The binder covers a surface of a bacterial ABM domain-containing protein made of helical segments, their adjoining loops and a short strand. Methionines, alanines and glycines make much of this surface nonpolar, while a glutamine and two glutamates lie toward one side.

Target sequence: MGTITIFARMSVEPENVPQVKPLAEEGCRAVRDQPGTLTYDWHYSDEHGTLVVLETYADSAAHIAHMQAEGHGEMMGSLMALIGSIEFYVLGEPTADHAAMLSAVPGAQFYSELANK

The binder is an antibody Fv, with the starting sequence: VH: EVKLEESGGGLVQPGGSMKLSCATSGFNIKFFSMDWVRQSPEKGLEWVAEIEPEFLNYATYYAESVKGRFTISRDDSKRRVYLQMNTLRAEDTGIYYCTGGYKLFGSPIYWGQGTLVTVSA VL: DVVMTQTPLSLPVSLGNQASISCRSSQSLVNLFIDNLLHWYLQKPGQSPKLLIYKASKRESGVPDRFSGSGSGTDFTLKISRVEAEDLGVYFCSQVNHNPMTFGSGTKLEIK

The two are predicted to dock like this:
């Protein structure tokens, strides 16, 4: 069982960035209490009009705990209302239950490890 | 500011047709399930129809009382939802609300203010 | 379809007293994310329903703290600790965990 990495790339109109920023800040604050959330990084490009989120979790159970955390569902719903498109990549070997939960995200794509280090 | 605004209601004779429209603004409905809910004094709040987002293939669902008579549709580029109502009956009288939410993560369900449909001779 | 059973259907109350309304679902309303997808609405005469409580226990913005929701799974309660005149109207519970969404028949809160 290795780490699970999530990479999401979303189109966000510049006019919606002020609404996205507090969602990102709330999410980053919430993960401080989640020891299994190893990275949780949000970046926006004005030039590309895109939001990129990179997350790393110790294992499937850690990401499930993150998704079940208080307020996470509200944040996800609010975010989905502010974006125009989403690419959502799951890297690693999620458990069957974890993969089923992730399939609720539009266009989720699963990639097995090829190499590391 | 999130806003859902229904229009197209009014008086119609039994057997007639009517098309309701729901204009949405302040959020993108592309990933949302969108529903019509109606309310009457006799029956209270009743779910009428649902249309799922594009990534769920725009699947539609209808209450038994309206199947074959009503058609829900959406135009995500215009941020609108529609309800085509045919073969109207007196029991279809009520206030029709447009609602929307992101189904699987428990997002807030947004509601419009409603449009009155009266089916009477 | 998930059946939502509200009790009582009519609740006379004296102003300043506590009111308690029950809602029971025929199936569990806990989703994959451990949220209870049960909402409470107040409809005042001549108005559309307004959200009071979502996910069983969370107050919507602007809702006074005298309103509280509790419960999990199939049994849910809305409490109003000190009823005021502005609280009078019909209260509905609604579930959105199962398709289609369904509603309770309503509880009319009225002056005793």
């Amino acid at each position: 069982m290795g780490t699970i990495t999530i990479f999401a790339r979303m189109s966000v109109e510049p006019e919606n960035v002020p609404q996205v920023k507090p969602l990102a800040e709330e999410g980053c604050r919430a993960v401080r209490d989640q020891p299994g959330t190893l990275t949780y990084d949000w970046h926006y490009s004005d030039e590309h009009g895109t939001l990129v989120v990179l997350e790393t979790y110790a294992d499937s159970a850690a990401h499930i705990a993150h998704m079940q955390a208080e307020g996470h569902g509200e944040m996800m719903g609010s975010l989905m209302a502010l974006i125009g498109s989403i690419e959502f990549y799951v890297l690693g070997e999620p458990t069957a239950d974890h993969a089923a939960m992730l399939s609720a995200v539009p266009g989720a794509q699963f990639y097995s490890e090829l190499a590391n280090k | 500011e999130v806003k859902l605004e229904e229009s197209g209601g009014g008086l119609v004779q039994p057997g007639g047709s009517m098309k309701l429209s729901c204009a949405t603004s302040g959020f993108n409905i592309k990933f949302f399930s969108m529903d019509w809910v109606r309310q009457s004094p006799e029956k209270g709040l009743e779910w009428v129809a649902e249309i799922e987002p594009e990534f769920l293939n725009y699947a539609t669902y209808y209450a038994e009382s309206v199947k074959g008579r009503f058609t829900i549709s959406r135009d995500d580029s215009k941020r609108r939802v529609y309800l085509q109502m045919n073969t109207l009956r007196a029991e279809d009288t009520g206030i029709y609300y447009c609602t929307g939410g992101y189904k699987l993560f428990g997002s807030p369900i947004y509601w419009g203010q409603g449009t009155l449909v009266t089916v009477s001779a | 379809d998930v059946v939502m059973t509200q009790t009582p259907l009519s609740l006379p109350v004296s102003l300043g007293n506590q009111a308690s309304i029950s809602c029971r679902s025929s199936q569990s309303l806990v989703n994959l994310f451990i949220d209870n997808l049960l909402h409470w609405y107040l409809q005042k005469p001549g108005q559309s329903p307004k959200l009071l409580i979502y996910k069983a226990s969370k107050r919507e913005s602007g809702v006074p703290d005298r309103f509280s929701g509790s419960g999990s799974g199939t049994d849910f309660t809305l409490k109003i600790s000190r009823v005021e005149a502005e609280d009078l109207g019909v209260y509905f519970c609604s579930q959105v965990n199962h398709n289609p969404m369904t509603f309770g028949s309503g509880t009319k809160l009225e002056i005793k």

Every structure and binding outcome here is a prediction drawn from a modeled interface, not a measurement. Binder residues are marked HC (heavy chain) or LC (light chain), and unmarked residues belong to the target. Numbering runs sequentially along each chain rather than following an antibody scheme. Each variant is built on, and compared with, the best design so far, called the incumbent.

## Variant 1: three separate contacts

The changes are HC N28A + HC F55L + LC Y54L. HC Asn28, in CDR-H1, makes a backbone-to-backbone hydrogen bond with Ala81 and also bonds to the backbone of Ile83. HC Phe55, in CDR-H2, rests on Pro106, and the framework residue LC Tyr54 lies against Glu74.

The variant shows greatly reduced predicted binding and is set aside. No reliable pose emerges, so its contacts cannot be read. Losing a polar side chain and two rings at once could loosen several parts of the interface.

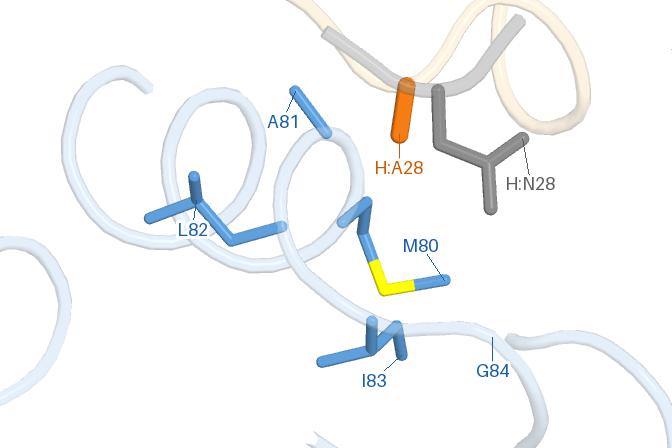
HC N28A, laid onto the earlier design's pose, is shown near target Ala81 and Ile83, with the old side chain gray, the new one orange and target residues blue. These views use one predicted model apiece and draw its polar contacts as dashes; the description keeps to bonds found in a majority of the models.

## Variant 2: arginine and two leucines

In HC F32R + HC F55L + LC I34L, the residues replaced are HC Phe32, which touches Ala81, HC Phe55 on Pro106, and LC Ile34, which has no steady contact.

Once these changes are made, the binder is predicted to bind far more loosely, and the incumbent stays. The placement is again uncertain. Arginine may suit the nonpolar Ala81 site poorly, and leucine lacks the flat face that an aromatic ring offers a proline.

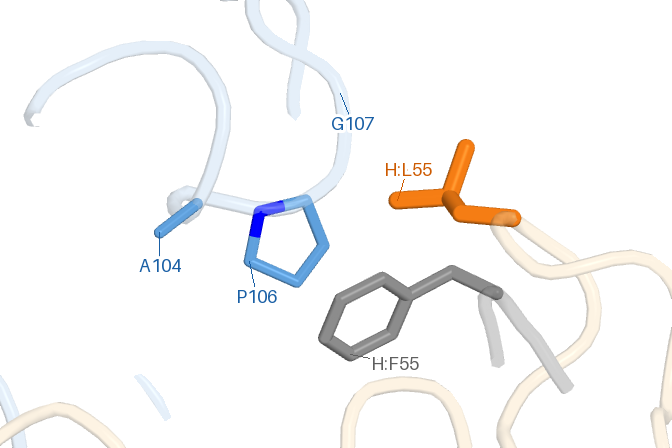
HC F55L is shown with target Ala104, Pro106 and Gly107.

## Variant 3: three hydroxyl side chains

HC F55Y + HC Y110T + LC I34T alters the ring on Pro106 and two residues, in CDR-H3 and CDR-L1, that make no steady target contact.

With these changes, the binder is expected to bind more tightly, and all three are carried forward. HC Tyr55 keeps the packing on Pro106, LC Thr34 grazes Gln68, and HC Thr110 makes no lasting contact. Elsewhere, LC Lys58 gains a salt bridge to Glu74, while HC Tyr102 loses touch with Gly77. The added charge pairing may help, but no single change can be credited.

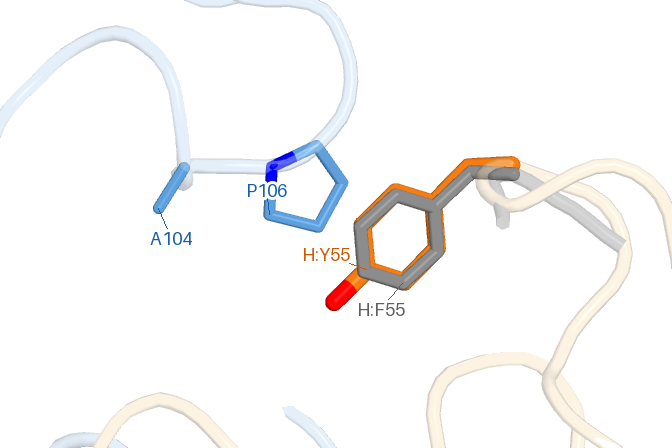
HC F55Y is shown with target Ala104 and Pro106.

## Variant 4: the three heavy-chain loops

Next comes HC F32Y + HC Y55T + HC L104M. In the incumbent, HC Phe32 touches Met80 and Ala81, HC Tyr55 covers Pro106, and HC Leu104 meets Ala104 and Val105.

Modeling suggests that this combination greatly loosens binding, so it is dropped. The complex has no dependable pose. Threonine is probably too short to replace the ring on Pro106, although the other changes may also contribute.

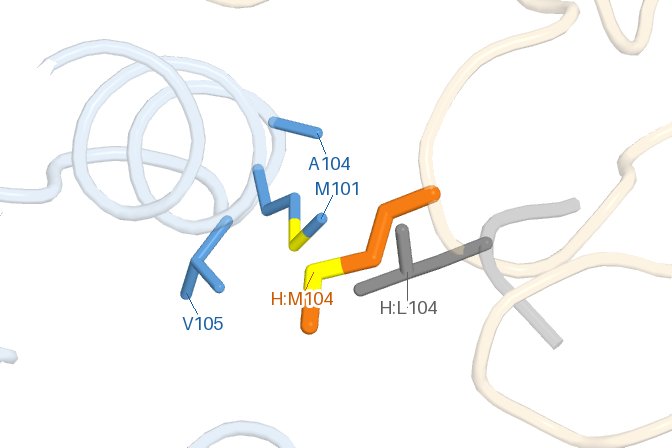
HC L104M is shown with target Met101, Ala104 and Val105.

## Variant 5: CDR-H1 and an aspartate

HC K30R + HC F32Y + HC Y55D replaces a lysine that hydrogen-bonds to the backbone of Gly84, along with the rings on Met80 and Ala81 and on Pro106.

The variant shows much weaker predicted binding and is not kept. Its position on the target is unresolved. Arginine preserves the lysine's charge, whereas aspartate puts a small charged group where a ring met proline, making it the more obvious suspect.

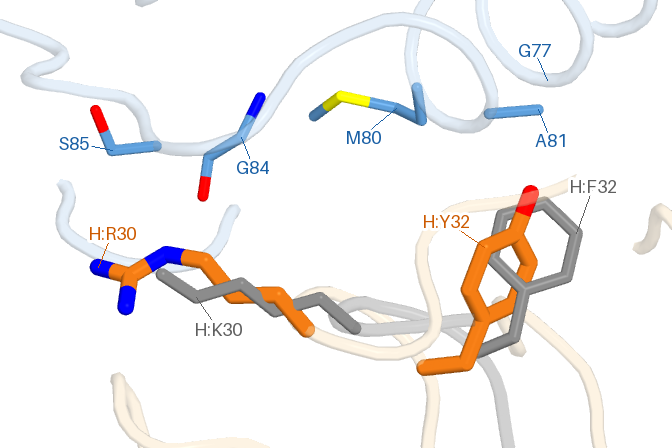
HC K30R and HC F32Y are shown with target Gly77, Met80, Ala81, Gly84 and Ser85.

## Variant 6: valine and aspartate

HC F32V + HC Y55D changes only the residue on Met80 and Ala81 and the residue on Pro106.

With both substitutions in place, modeled binding is far looser, and the incumbent remains. No trustworthy pose is found. Both side chains shrink, probably leaving nonpolar surface uncovered, but their effects cannot be separated.

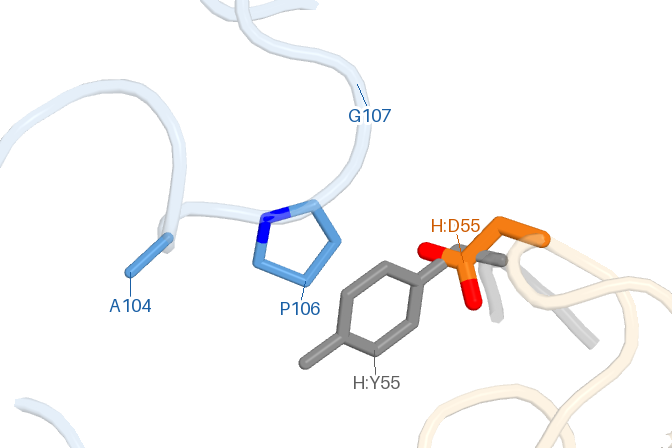
HC Y55D is shown with target Ala104, Pro106 and Gly107.

## Variant 7: tryptophan and methionine

The changes are HC F27W + HC G101M. HC Phe27 lies against Ala81, while HC Gly101, in CDR-H3, has no steady contact.

With this pair, the binder is expected to bind more tightly, and the variant becomes the incumbent. HC Trp27 still meets Ala81, and HC Met101 makes no sustained contact. On the other chain, LC Leu32 now packs against the target's Met101. A broader ring or a better-supported CDR-H3 might help, but the contacts do not settle the cause.

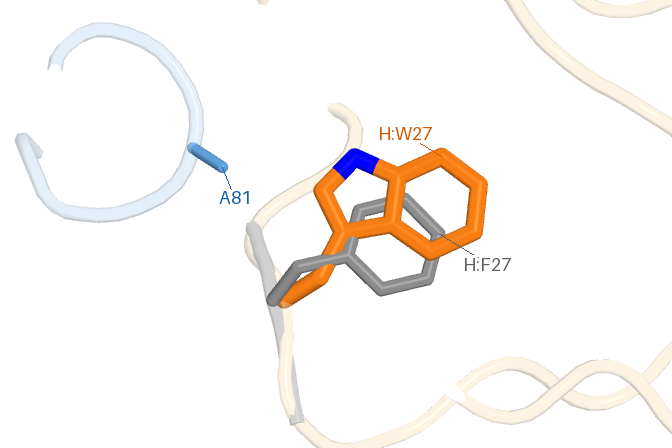
HC F27W is shown with target Ala81.

## Variant 8: around Pro106

HC F31V + HC Y55S + LC T34I alters both rings that reach Pro106, plus the threonine that brushes Gln68. HC Phe31 also nestles against Met80 and the stretch from Ile83 to Ile86.

Modeling suggests a large loss of binding, and the changes are discarded. No pose can be assigned with confidence. Valine and serine probably cannot fill the space the rings occupied. LC Ile34 is a less likely culprit, since the starting design docks with it.

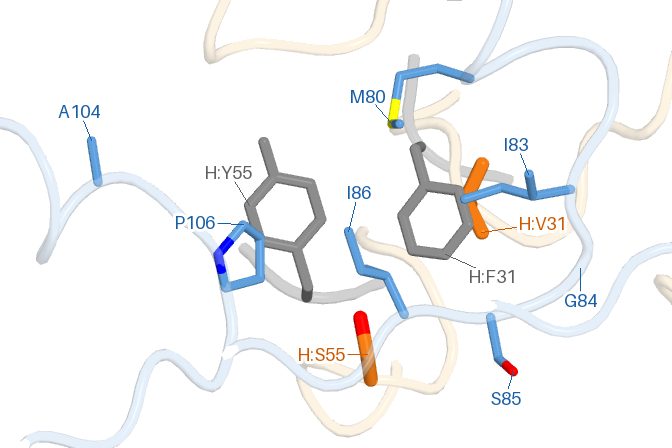
HC F31V and HC Y55S are shown with target Met80, Ile83 to Ile86, Ala104 and Pro106.

## Variant 9: two leucine positions

In HC L104A + LC L32N, the first leucine touches Ala104 and Val105. The second touches Met101 and hydrogen-bonds to Gln68 through its backbone.

The variant shows reduced predicted binding, so both leucines stay. HC Ala104 only skims the target's Ala104 and no longer reaches Val105. LC Asn32 keeps the backbone bond, which needs no particular side chain, but loses Met101. Reduced nonpolar packing at either site is a plausible cause.

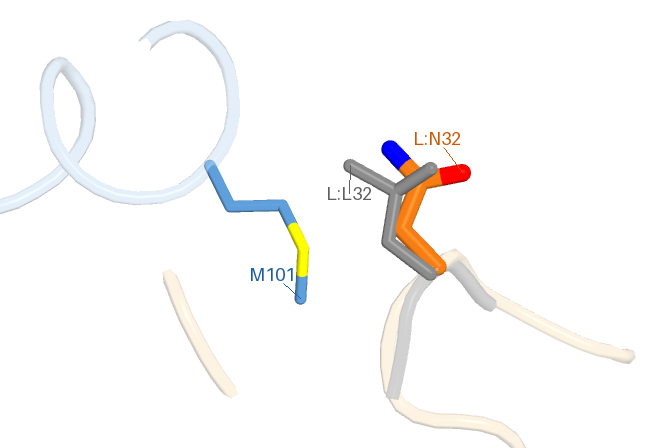
LC L32N is shown with target Met101.

## Variant 10: two phenylalanine positions

HC F31Y + HC F105L changes the ring seated among Met80, Ile83 to Ile86 and Pro106, and the CDR-H3 ring lying on His72, Gly73 and Met76.

Once the pair is introduced, the binder is predicted to bind more loosely, and the incumbent is retained. HC Tyr31 gains a hydrogen bond to the backbone of Ile86 but loses Gly84, and HC Leu105 loses His72. The new bond apparently fails to repay the lost packing, though either change could be responsible.

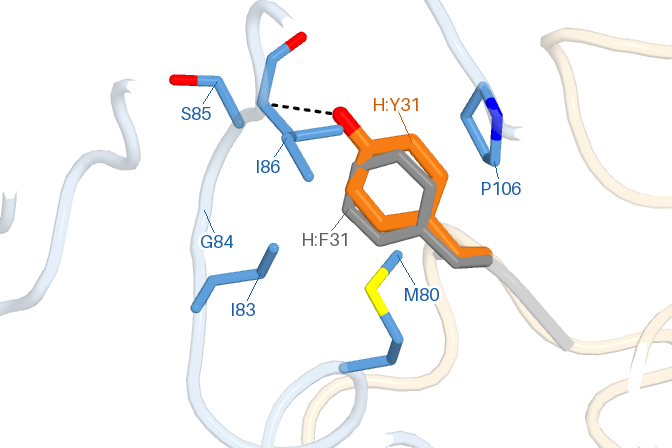
HC F31Y is shown with target Met80, Ile83 to Ile86 and Pro106.

## Variant 11: a glutamate and two tryptophans

HC W27E + HC F31W + HC Y55W replaces the tryptophan on Ala81 and the two rings that share Pro106, one of which also spans Met80 and Ile83 to Ile86.

With these changes, the binder is expected to bind far less tightly, and none is kept. HC Glu27 still touches Ala81, HC Trp31 loses Gly84, and HC Trp55 spreads onto Ala104 and Val105. HC Asn28 loses its hydrogen bonds to Ala81 and Ile83, and HC Phe32 leaves Met80. The larger rings or the new charge may push CDR-H1 out of register.

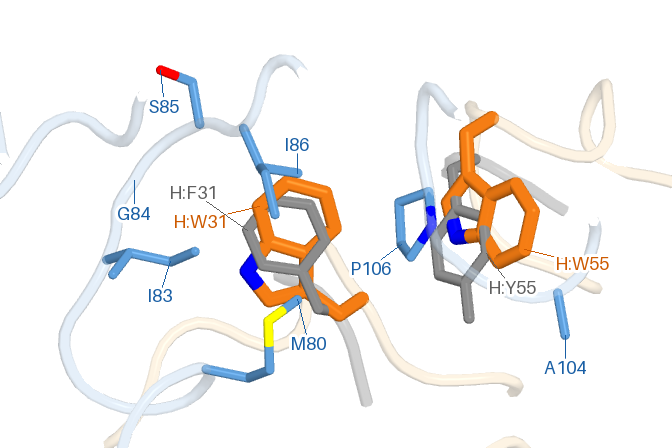
HC F31W and HC Y55W are shown with target Met80, Ile83 to Ile86, Ala104 and Pro106.

## Variant 12: along the helix

In HC F32I + HC S107Y, the old phenylalanine contacts Met80 and Ala81, and the old serine hydrogen-bonds to the backbone of Gly73.

The modeled complex suggests looser binding, leaving the incumbent in place. HC Ile32 reaches only Ala81, and HC Tyr107 trades the hydrogen bond for packing on Glu74. HC Asn28 adds packing on Ile83, and HC Pro108 meets Gly77 and Ser78. However, HC Leu104 loses Val105, HC Phe105 loses His72, and LC Leu32 loses Met101. The binder seems to shift at the expense of established packing.

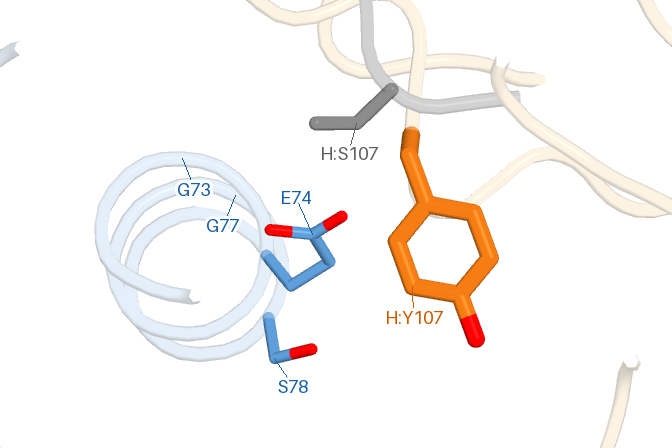
HC S107Y is shown with target Gly73, Glu74, Gly77 and Ser78.

## Variant 13: CDR-H3 and CDR-L1

The changes are HC S107Q + LC L32V + LC F33Y. HC Ser107 bonds to the Gly73 backbone, LC Leu32 bonds to Gln68 and touches Met101, and LC Phe33 lies on Met67, Gln68 and Met101.

The variant shows improved predicted binding and becomes the incumbent. HC Gln107 gives up the Gly73 bond and rests on Glu74, so that bond appears dispensable. LC Val32 preserves the leucine's contacts, and LC Tyr33 keeps both methionines but leaves Gln68. Flexible, polar glutamine may sit more easily beside Glu74 than tyrosine does, but the contacts do not clearly explain the gain.

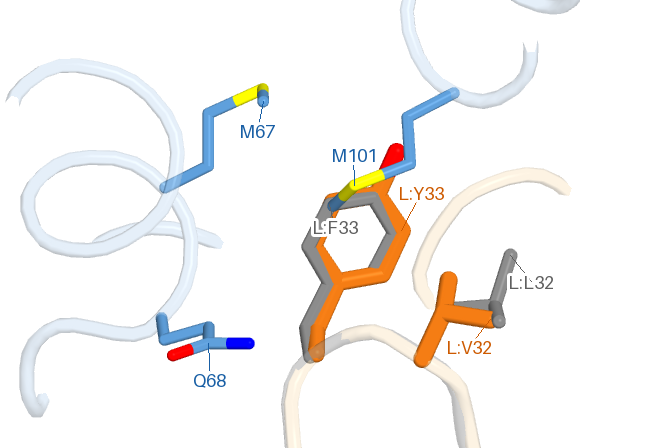
LC L32V and LC F33Y are shown with target Met67, Gln68 and Met101.

## Variant 14: tyrosine, histidine and lysine

HC F32Y + LC Y33H + LC T34K replaces the ring on Met80 and Ala81, the ring on Met67 and Met101, and the threonine now resting on Gln68.

Once these substitutions are made, predicted binding is far looser, and the incumbent stands. HC Tyr32 keeps Ala81 and bonds to the Gly77 backbone but loses Met80. LC His33 retains only Met67, while LC Lys34 still touches Gln68. Lost methionine packing may outweigh the new hydrogen bond, though the added charge could also matter.

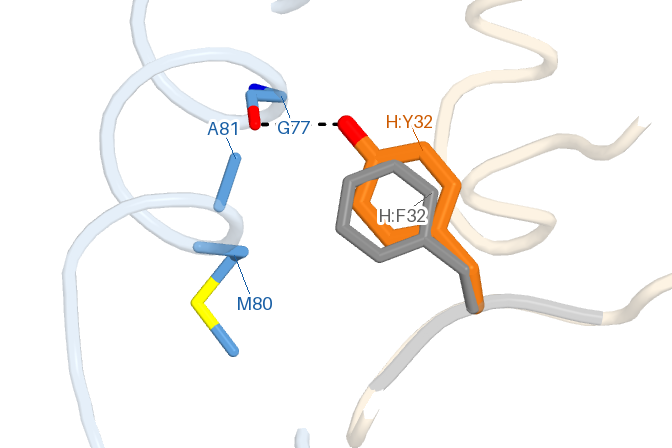
HC F32Y is shown with target Gly77, Met80 and Ala81.

## What the target favors

The best design is variant 13, which is predicted to bind far more tightly than the starting antibody. It carries HC F27W + HC F55Y + HC G101M + HC S107Q + HC Y110T + LC L32V + LC F33Y + LC I34T.

Final sequence: VH: EVKLEESGGGLVQPGGSMKLSCATSGWNIKFFSMDWVRQSPEKGLEWVAEIEPEYLNYATYYAESVKGRFTISRDDSKRRVYLQMNTLRAEDTGIYYCTGMYKLFGQPITWGQGTLVTVSA VL: DVVMTQTPLSLPVSLGNQASISCRSSQSLVNVYTDNLLHWYLQKPGQSPKLLIYKASKRESGVPDRFSGSGSGTDFTLKISRVEAEDLGVYFCSQVNHNPMTFGSGTKLEIK

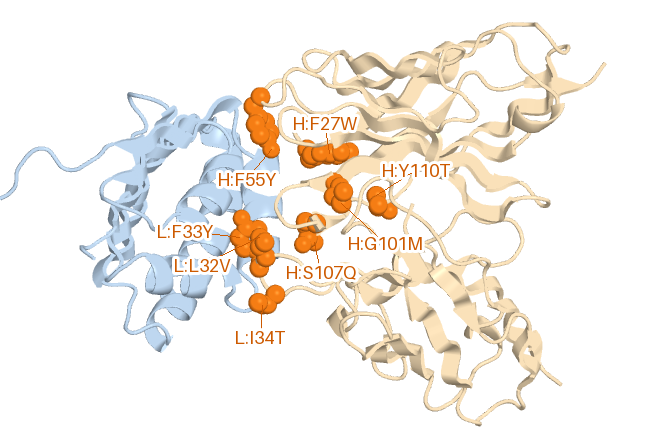
The final complex is shown with the target pale blue, the binder pale orange and side chains that differ from the start as orange spheres.

Because every variant combines changes, these preferences are inferences. The predictions favor well-fitted aromatic rings on the nonpolar surface: HC Phe31 between Met80, the strand and Pro106, HC Phe32 on Met80 and Ala81, and tyrosine or phenylalanine at HC 55 on Pro106. HC Trp27 borders Ala81, while HC Tyr102 and HC Phe105 cover the stretch from His72 to Met80. They also favor HC Leu104 against Ala104 and Val105, and valine or leucine at LC 32 with tyrosine or phenylalanine at LC 33 around Met67 and Met101.

Polar contacts frame this core. HC Asn28 and HC Lys30 bond to the target backbone from Ala81 to Gly84, and the LC 32 backbone bonds to Gln68. LC Tyr54 and HC Gln107 rest on Glu74, and LC Lys55 and LC Lys58 offer positive charge to the acidic patch of Glu70 and Glu74.

The predictions argue against nonaromatic residues at HC 55, replacing the phenylalanines at HC 31 and HC 32, and enlarging both rings on Pro106 to tryptophan. They also disfavor giving up snug nonpolar packing, even where a new hydrogen bond is gained in exchange.